Client: The target is a PH domain-containing protein from Eubacteriales: MTKRERDNWIVNIENTAAVIESQLGAAVVEAVFRRYGAHGTGDLRSSDLPDIFSELYAIEADLN

The starting nanobody, numbered sequentially along its chain, is: QVQLQESGGGLVQAGGSLRLSCAASGSVGIILYSGWYRQAPGKEREFVAAIFRRGITLYADSVKGRFTISRDNAKNTVYLQMNSLKPEDTAVYYCAVIVSGSGNELYWGQGTQVTVSS

Modelled complex:
Amino acid sequence: MTKRERDNWIVNIENTAAVIESQLGAAVVEAVFRRYGAHGTGDLRSSDLPDIFSELYAIEADLN
Amino acid sequence: QVQLQESGGGLVQAGGSLRLSCAASGSVGIILYSGWYRQAPGKEREFVAAIFRRGITLYADSVKGRFTISRDNAKNTVYLQMNSLKPEDTAVYYCAVIVSGSGNELYWGQGTQVTVSS
């Protein structure tokens, strides 16, 4: 994964997480990151980025 | 116009178990989010567990592996199975839901007391 690809995933993850946080609070978002062994975007493995984004996106979509 | 009623709280010894229920009534529609929160005396309300419409479950680190959230959609009821209870789990437990058409507003129950004695 290139640095540009990683940076793009991180931006999308942060934007989606911010929406969920505004609706449900920080603890819910933290719980999603913990499923990937992470505390935030800075310690996500590049191999996990598509999967965590997909999960955050599904959560946001469920909230309509 | 959703009312939530928690039940199943009580006094239990450390190491014991309790099962909380939260029954939703009124104009429920589709439940998009169900969450359990708790508030101990002198502390802010904190997140415990959640289940989303599509079945994703999330847990706070402090309860992971000990608590299990589940639901019965036919009864509009969400459950929290609490095992291996500790004195630190003592709190008022609240359920909260988001329903379709609510503008993403959380509806809250009145709370049920859980007390874990050492």
């Amino acid at each position: 994964m290139t640095k540009r690809e990683r940076d793009n995933w991180i931006v999308n993850i942060e934007n989606t997480a911010a929406v969920i946080e505004s609706q449900l609070g920080a603890a819910v978002v933290e719980a999603v990151f913990r499923r990937y062994g992470a505390h935030g975007t800075g310690d996500l493995r590049s191999s996990d980025l598509p999967d965590i984004f997909s999960e955050l996106y599904a959560i946001e979509a469920d909230l309509n | 116009q959703v009312q939530l009623q928690e039940s199943g709280g009580g006094l239990v010894q450390a190491g014991g178990s309790l099962r909380l229920s939260c029954a939703a009534s009124g104009s429920v529609g589709i439940i998009l989010y169900s969450g359990w929160y708790r508030q101990a005396p002198g502390k802010e309300r904190e997140f415990v567990a959640a289940i989303f419409r599509r079945g994703i479950t999330l847990y706070a680190d402090s309860v992971k592996g000990r608590f299990t959230i589940s639901r019965d959609n036919a009864k509009n009821t969400v459950y929290l199975q609490m095992n291996s209870l500790k004195p630190e789990d003592t709190a008022v437990y609240y359920c909260a839901v988001i329903v379709s058409g609510s503008g993403n507003e959380l509806y809250w129950g009145q709370g049920t007391q859980v007390t874990v004695s050492s």

Consultant: All structures and outcomes here are predictions, so real binding may differ.

Client: In the binder, Tyr33 rests against target Leu24, and Tyr59 grazes target Ala31. Is predicted binding up, down or flat after Tyr33Leu and Tyr59Leu?

Consultant: Far down, with no reliable pose. Losing the ring against Leu24 may matter, but either mutation could be responsible.

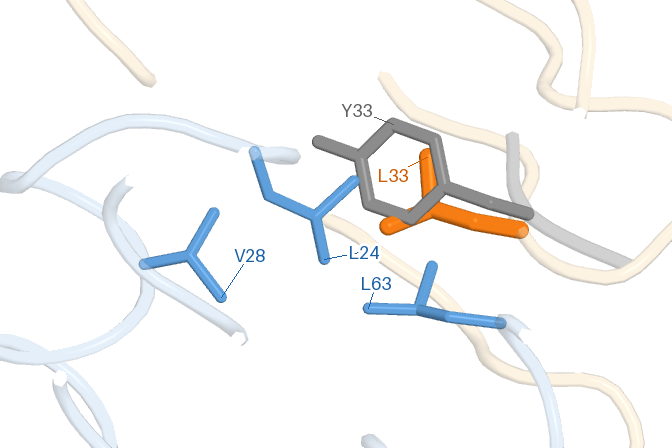
Tyr33Leu is shown with the old side chain gray, the new one orange, and target Leu24, Val28 and Leu63 blue. These views use one predicted model apiece and draw its polar contacts as dashes; some don't hold up in repeat predictions, and the text doesn't count them.

Client: Say we engineer in Arg53His, Thr57Glu, Tyr59Arg and Ile98Ser. Arg53 lies against target Asp62; the others only brush target Arg35, Ala31, Leu24 and Leu63. Gain, loss or no real change?

Consultant: A large predicted loss. No convincing complex forms, leaving no contacts to single out a cause.

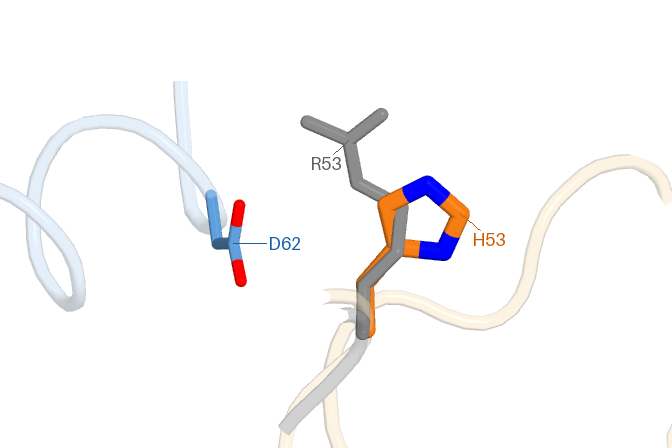
Arg53His is shown beside target Asp62.

Client: Binder Leu58, in CDR2, sits against Ala31 and Val32 on a target helix. Is binding gained or reduced with Leu58Ser?

Consultant: Greatly reduced in the prediction, and the pose becomes uncertain. Serine is probably too small and polar to cover that hydrophobic patch.

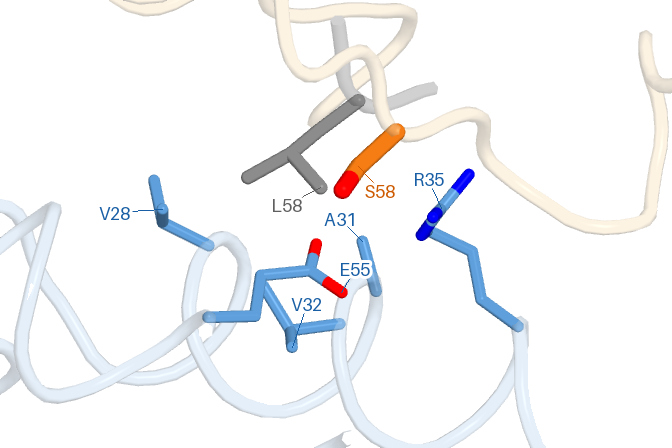
Leu58Ser is shown with target Val28, Ala31 and Val32.

Client: Summarise the consequence of Leu58Ile, at that same patch, plus Ile98Phe in CDR3, where isoleucine skims target Leu24 and Leu63.

Consultant: Reduced predicted binding. Ile58 contacts target Val28 and Val32 but loses Ala31. Phe98 meets target Gln23, Leu24 and Leu63, while binder Tyr33 and Leu106 add packing. The extra contacts don't explain the decline; perhaps isoleucine's branching fits poorly at 58.

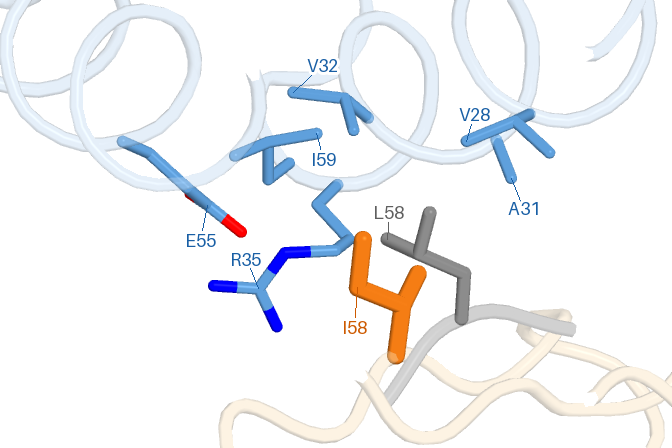
Leu58Ile is shown with target Val28, Ala31 and Val32.

Client: What do Arg53Tyr, Ile56Lys, Leu58Met and Asn104Met do to affinity? On the target, Arg53 touches Asp62, Ile56 touches Glu55 and Ile59, Leu58 covers Ala31 and Val32, and Asn104 grazes Gln23, Leu63 and Asn64.

Consultant: They sharply reduce predicted affinity, leaving no dependable pose. Replacing Leu58 is a plausible cause, though it isn't isolated here.

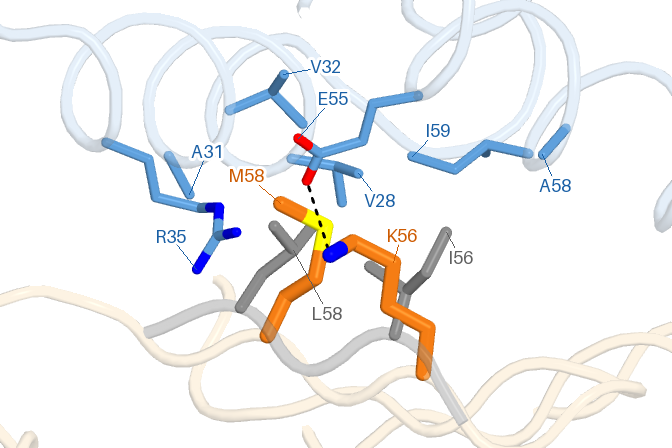
Leu58Met and Ile56Lys are shown with target Ala31, Val32, Glu55 and Ile59.

Client: Would Leu58Asn alone, replacing the leucine over target Ala31 and Val32, outcompete the parent, still our starting design?

Consultant: No, it would be expected to lose badly, and it finds no settled position. Asparagine is near leucine's size, which suggests this patch needs nonpolar character as well as bulk.

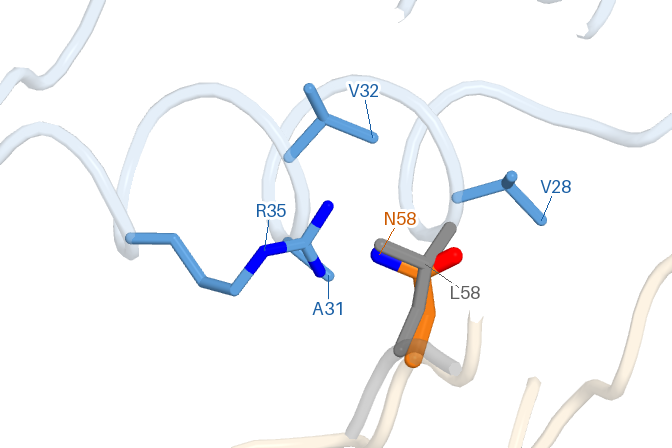
Leu58Asn is shown with target Val28, Ala31, Val32 and Arg35.

Client: Binder Leu32 touches target Leu63, Phe52 covers target Leu24 and Ile59, Arg54 forms a salt bridge with target Asp62, and Asn104 makes only glancing contact. Up, down or flat after Leu32Phe, Phe52Ser, Arg54Leu and Asn104Glu?

Consultant: Predicted binding is far down, without a trustworthy pose. Removing both an aromatic contact and a polar one may be too much.

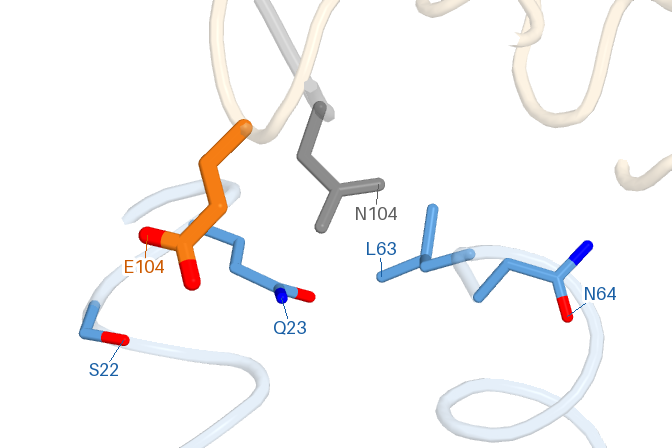
Asn104Glu, overlaid on the parent's pose, is shown near target Gln23, Leu63 and Asn64.

Client: Say we introduce Ile56Val and Thr57Phe. Ile56 lies against target Glu55 and Ile59, while Thr57 hardly reaches target Arg35. Gain, loss or no real change?

Consultant: A large computed loss. Val56 keeps Glu55 but loses Ile59, and Phe57 still only brushes Arg35. Valine may be too short, although the phenylalanine could contribute.

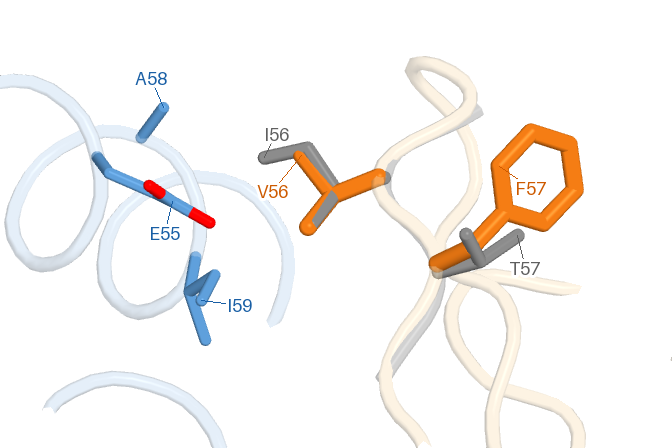
Ile56Val and Thr57Phe are shown with target Glu55, Ala58 and Ile59.

Client: Is binding gained or reduced with Tyr33Pro, replacing the CDR1 ring against target Leu24?

Consultant: Reduced, as modelled. Pro33 touches target Leu63 instead. Binder Tyr37 and Arg53 gain hydrogen bonds, while Arg54 loses its packing against target Asp62. The new bonds apparently cannot make up for the tyrosine.

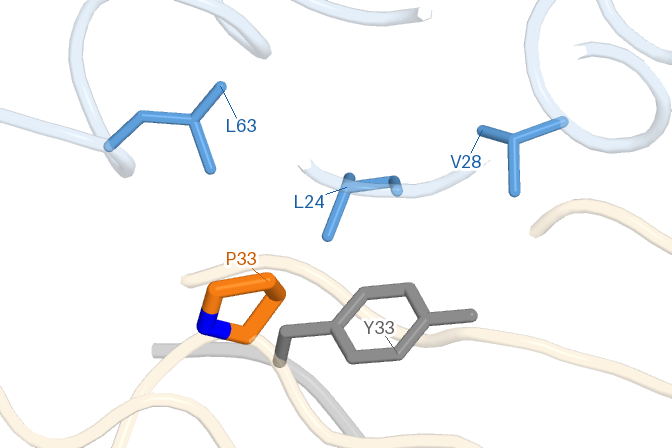
Tyr33Pro is shown with target Leu24, Val28 and Leu63.

Client: Summarise the consequence of Ile30Arg with Ile56Arg. Ile30 has no lasting contact; Ile56 meets target Glu55 and Ile59.

Consultant: Enhanced predicted binding, so this variant becomes the parent. Arg56 keeps both contacts and adds a salt bridge to Glu55, probably because it pairs a long hydrocarbon stem with a positive tip. Binder Phe52 now reaches target Asp62, and Arg53 hydrogen-bonds to the target backbone at Ala61 and Asp62. Arg30 makes no steady contact, but an indirect effect remains possible.

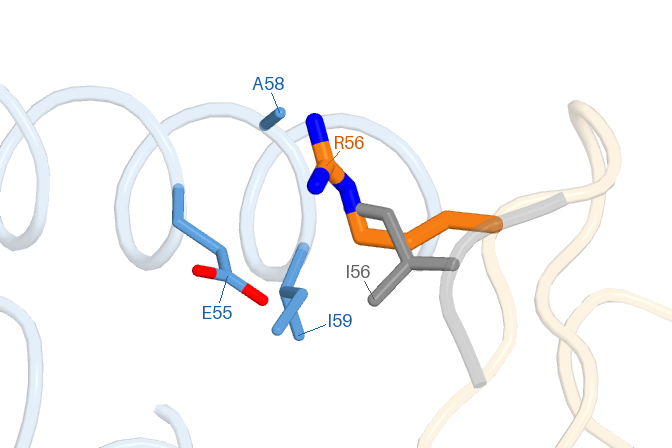
Ile56Arg is shown with target Glu55, Ala58 and Ile59.

Client: Binder Ile98 now rests on target Leu24. What does Ile98Leu do to affinity?

Consultant: It raises predicted affinity and is carried forward. Leu98 keeps Leu24, and binder Tyr33 gains target Val28, although binder Lys64 approaches the like-charged target Arg35. Leucine's shape may let the hydrophobic cluster settle better.

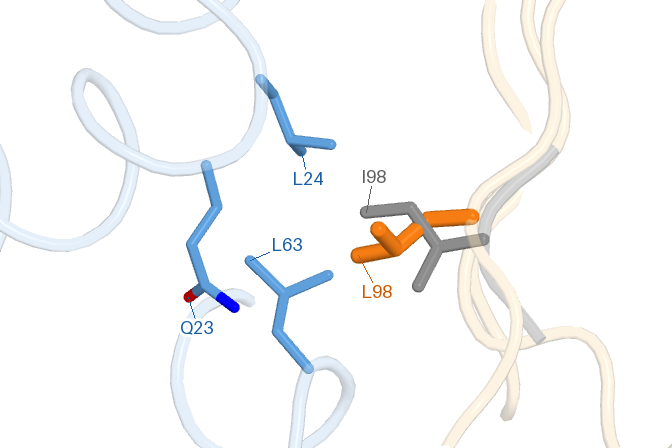
Ile98Leu is shown with target Gln23, Leu24 and Leu63.

Client: Would a variant with Arg53Lys and Arg56Ile outcompete this parent? Arg53 bonds to the target backbone at Ala61 and Asp62; Arg56 lies along target Glu55 and Ile59.

Consultant: No, it is predicted to lose heavily. Lys53 touches Asp62 without those bonds, Ile56 retains only Ile59, and binder Phe52 loses Asp62. Arginine's reach and multiple hydrogen-bond donors may matter at either position.

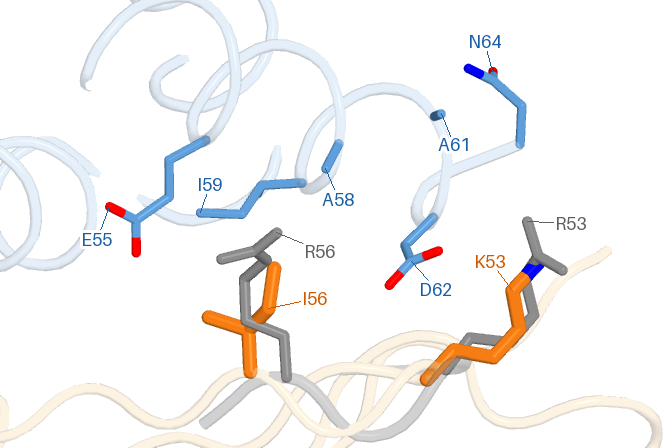
Arg53Lys and Arg56Ile are shown with target Glu55, Ile59, Ala61 and Asp62.

Client: Binder Tyr33 and Leu98 share target Leu24, and Tyr33 also covers target Val28. Up, down or flat after Tyr33Arg and Leu98Val?

Consultant: Modelled binding is far down, with no clear docking arrangement. Adding charge and shortening a side chain probably disrupts this nonpolar cluster.

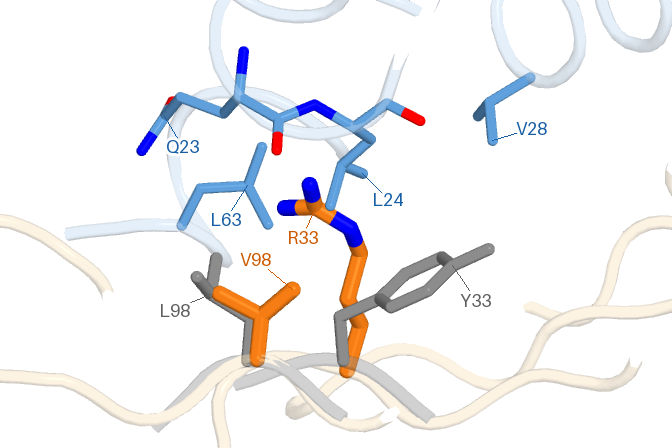
Tyr33Arg and Leu98Val, overlaid on the parent's pose, are shown with target Leu24, Val28 and Leu63.

Client: Say we make Arg30Ser, Arg53Tyr, Arg54His and Arg56Lys. On the target, Arg30 grazes Asn64, Arg53 and Arg54 grip Asp62, and Arg56 spans Glu55 and Ile59. Gain, loss or no real change?

Consultant: A large predicted loss. Tyr53 and His54 still hydrogen-bond to Asp62, and Lys56 forms a salt bridge with Glu55. However, Arg53's bonds to the target backbone vanish, Lys56 misses Ile59, and binder Phe52 loses target Leu24 and Leu63. Charge pairing alone seems insufficient.

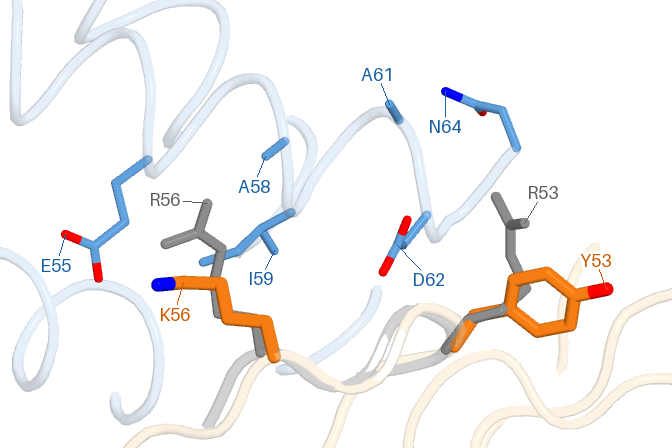
Arg56Lys and Arg53Tyr are shown with target Glu55, Ile59, Ala61 and Asp62.

Client: Is binding gained or reduced with Arg54Ser, Ser100Gly, Glu105Arg and Leu106Tyr? Arg54 has its salt bridge to target Asp62, Ser100 and Glu105 lack steady contacts, and Leu106 skims target Gln23 and Leu24.

Consultant: Gained, by prediction, and all four join the parent. Ser54 keeps its backbone bond to Asp62 and trades the salt bridge for another hydrogen bond. Tyr106 settles against Leu24, and binder Asn104 bonds to the backbone of target Leu63, though Phe52 loses that residue. Better coverage of Leu24 may help, but no mutation is isolated.

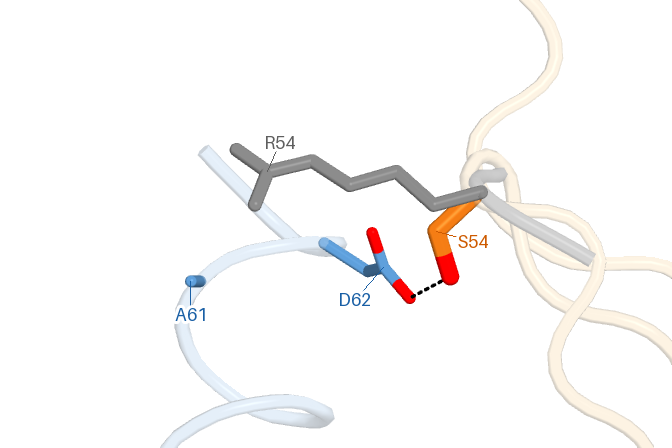
Arg54Ser is shown with target Ala61 and Asp62.

Client: Summarise the consequence of Tyr33Trp with Tyr106Val. Both tyrosines contact target Leu24, and Tyr33 also meets target Val28.

Consultant: Greatly reduced predicted binding, with no credible pose. Tryptophan may crowd the site, valine may leave Leu24 exposed, or both.

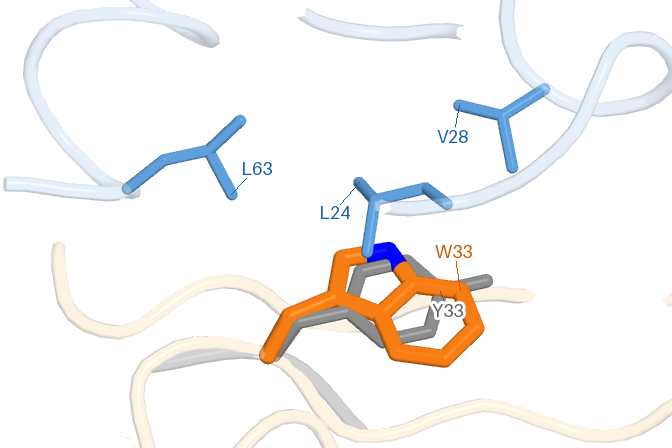
Tyr33Trp is shown with target Leu24, Val28 and Leu63.

Client: Which design is best overall?

Consultant: The one carrying Ile30Arg, Arg54Ser, Ile56Arg, Ile98Leu, Ser100Gly, Glu105Arg and Leu106Tyr. Its interface is confidently modelled, and it is predicted to bind far better than the start: QVQLQESGGGLVQAGGSLRLSCAASGSVGRILYSGWYRQAPGKEREFVAAIFRSGRTLYADSVKGRFTISRDNAKNTVYLQMNSLKPEDTAVYYCAVLVGGSGNRYYWGQGTQVTVSS

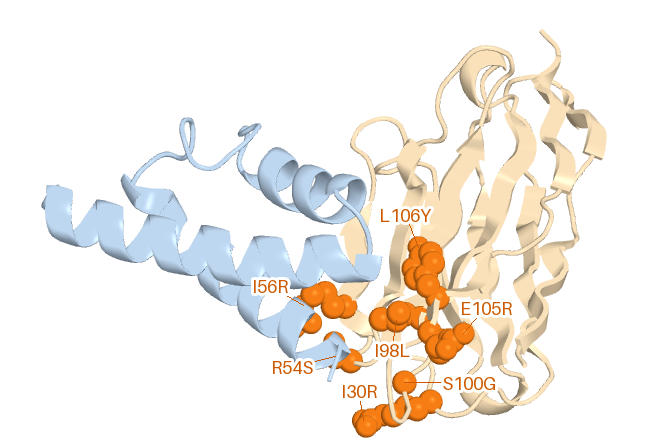
The final complex shows the target in pale blue and the binder in pale orange, with mutated side chains as orange spheres.

Client: What does this target want from a binder?

Consultant: The predictions favor closely fitted hydrophobic cover on its helices. Binder Leu58 covers target Val28, Ala31 and Val32, while binder Tyr33, Phe52, Leu98 and Tyr106 surround target Leu24. Single mutations support Leu58, Tyr33 and Leu98 most directly.

Around target Asp62, they favor hydrogen-bond donors: binder Arg53 for the backbone there, and Ser54, which needs no salt bridge. At binder position 56 they favor arginine reaching target Ile59; its salt bridge to Glu55 does not persist in the final design.

They argue against polar residues at binder position 58 and against replacing Tyr33. With less certainty, because those mutations come in groups, they also disfavor shrinking Phe52 or substituting lysine for Arg53 or Arg56.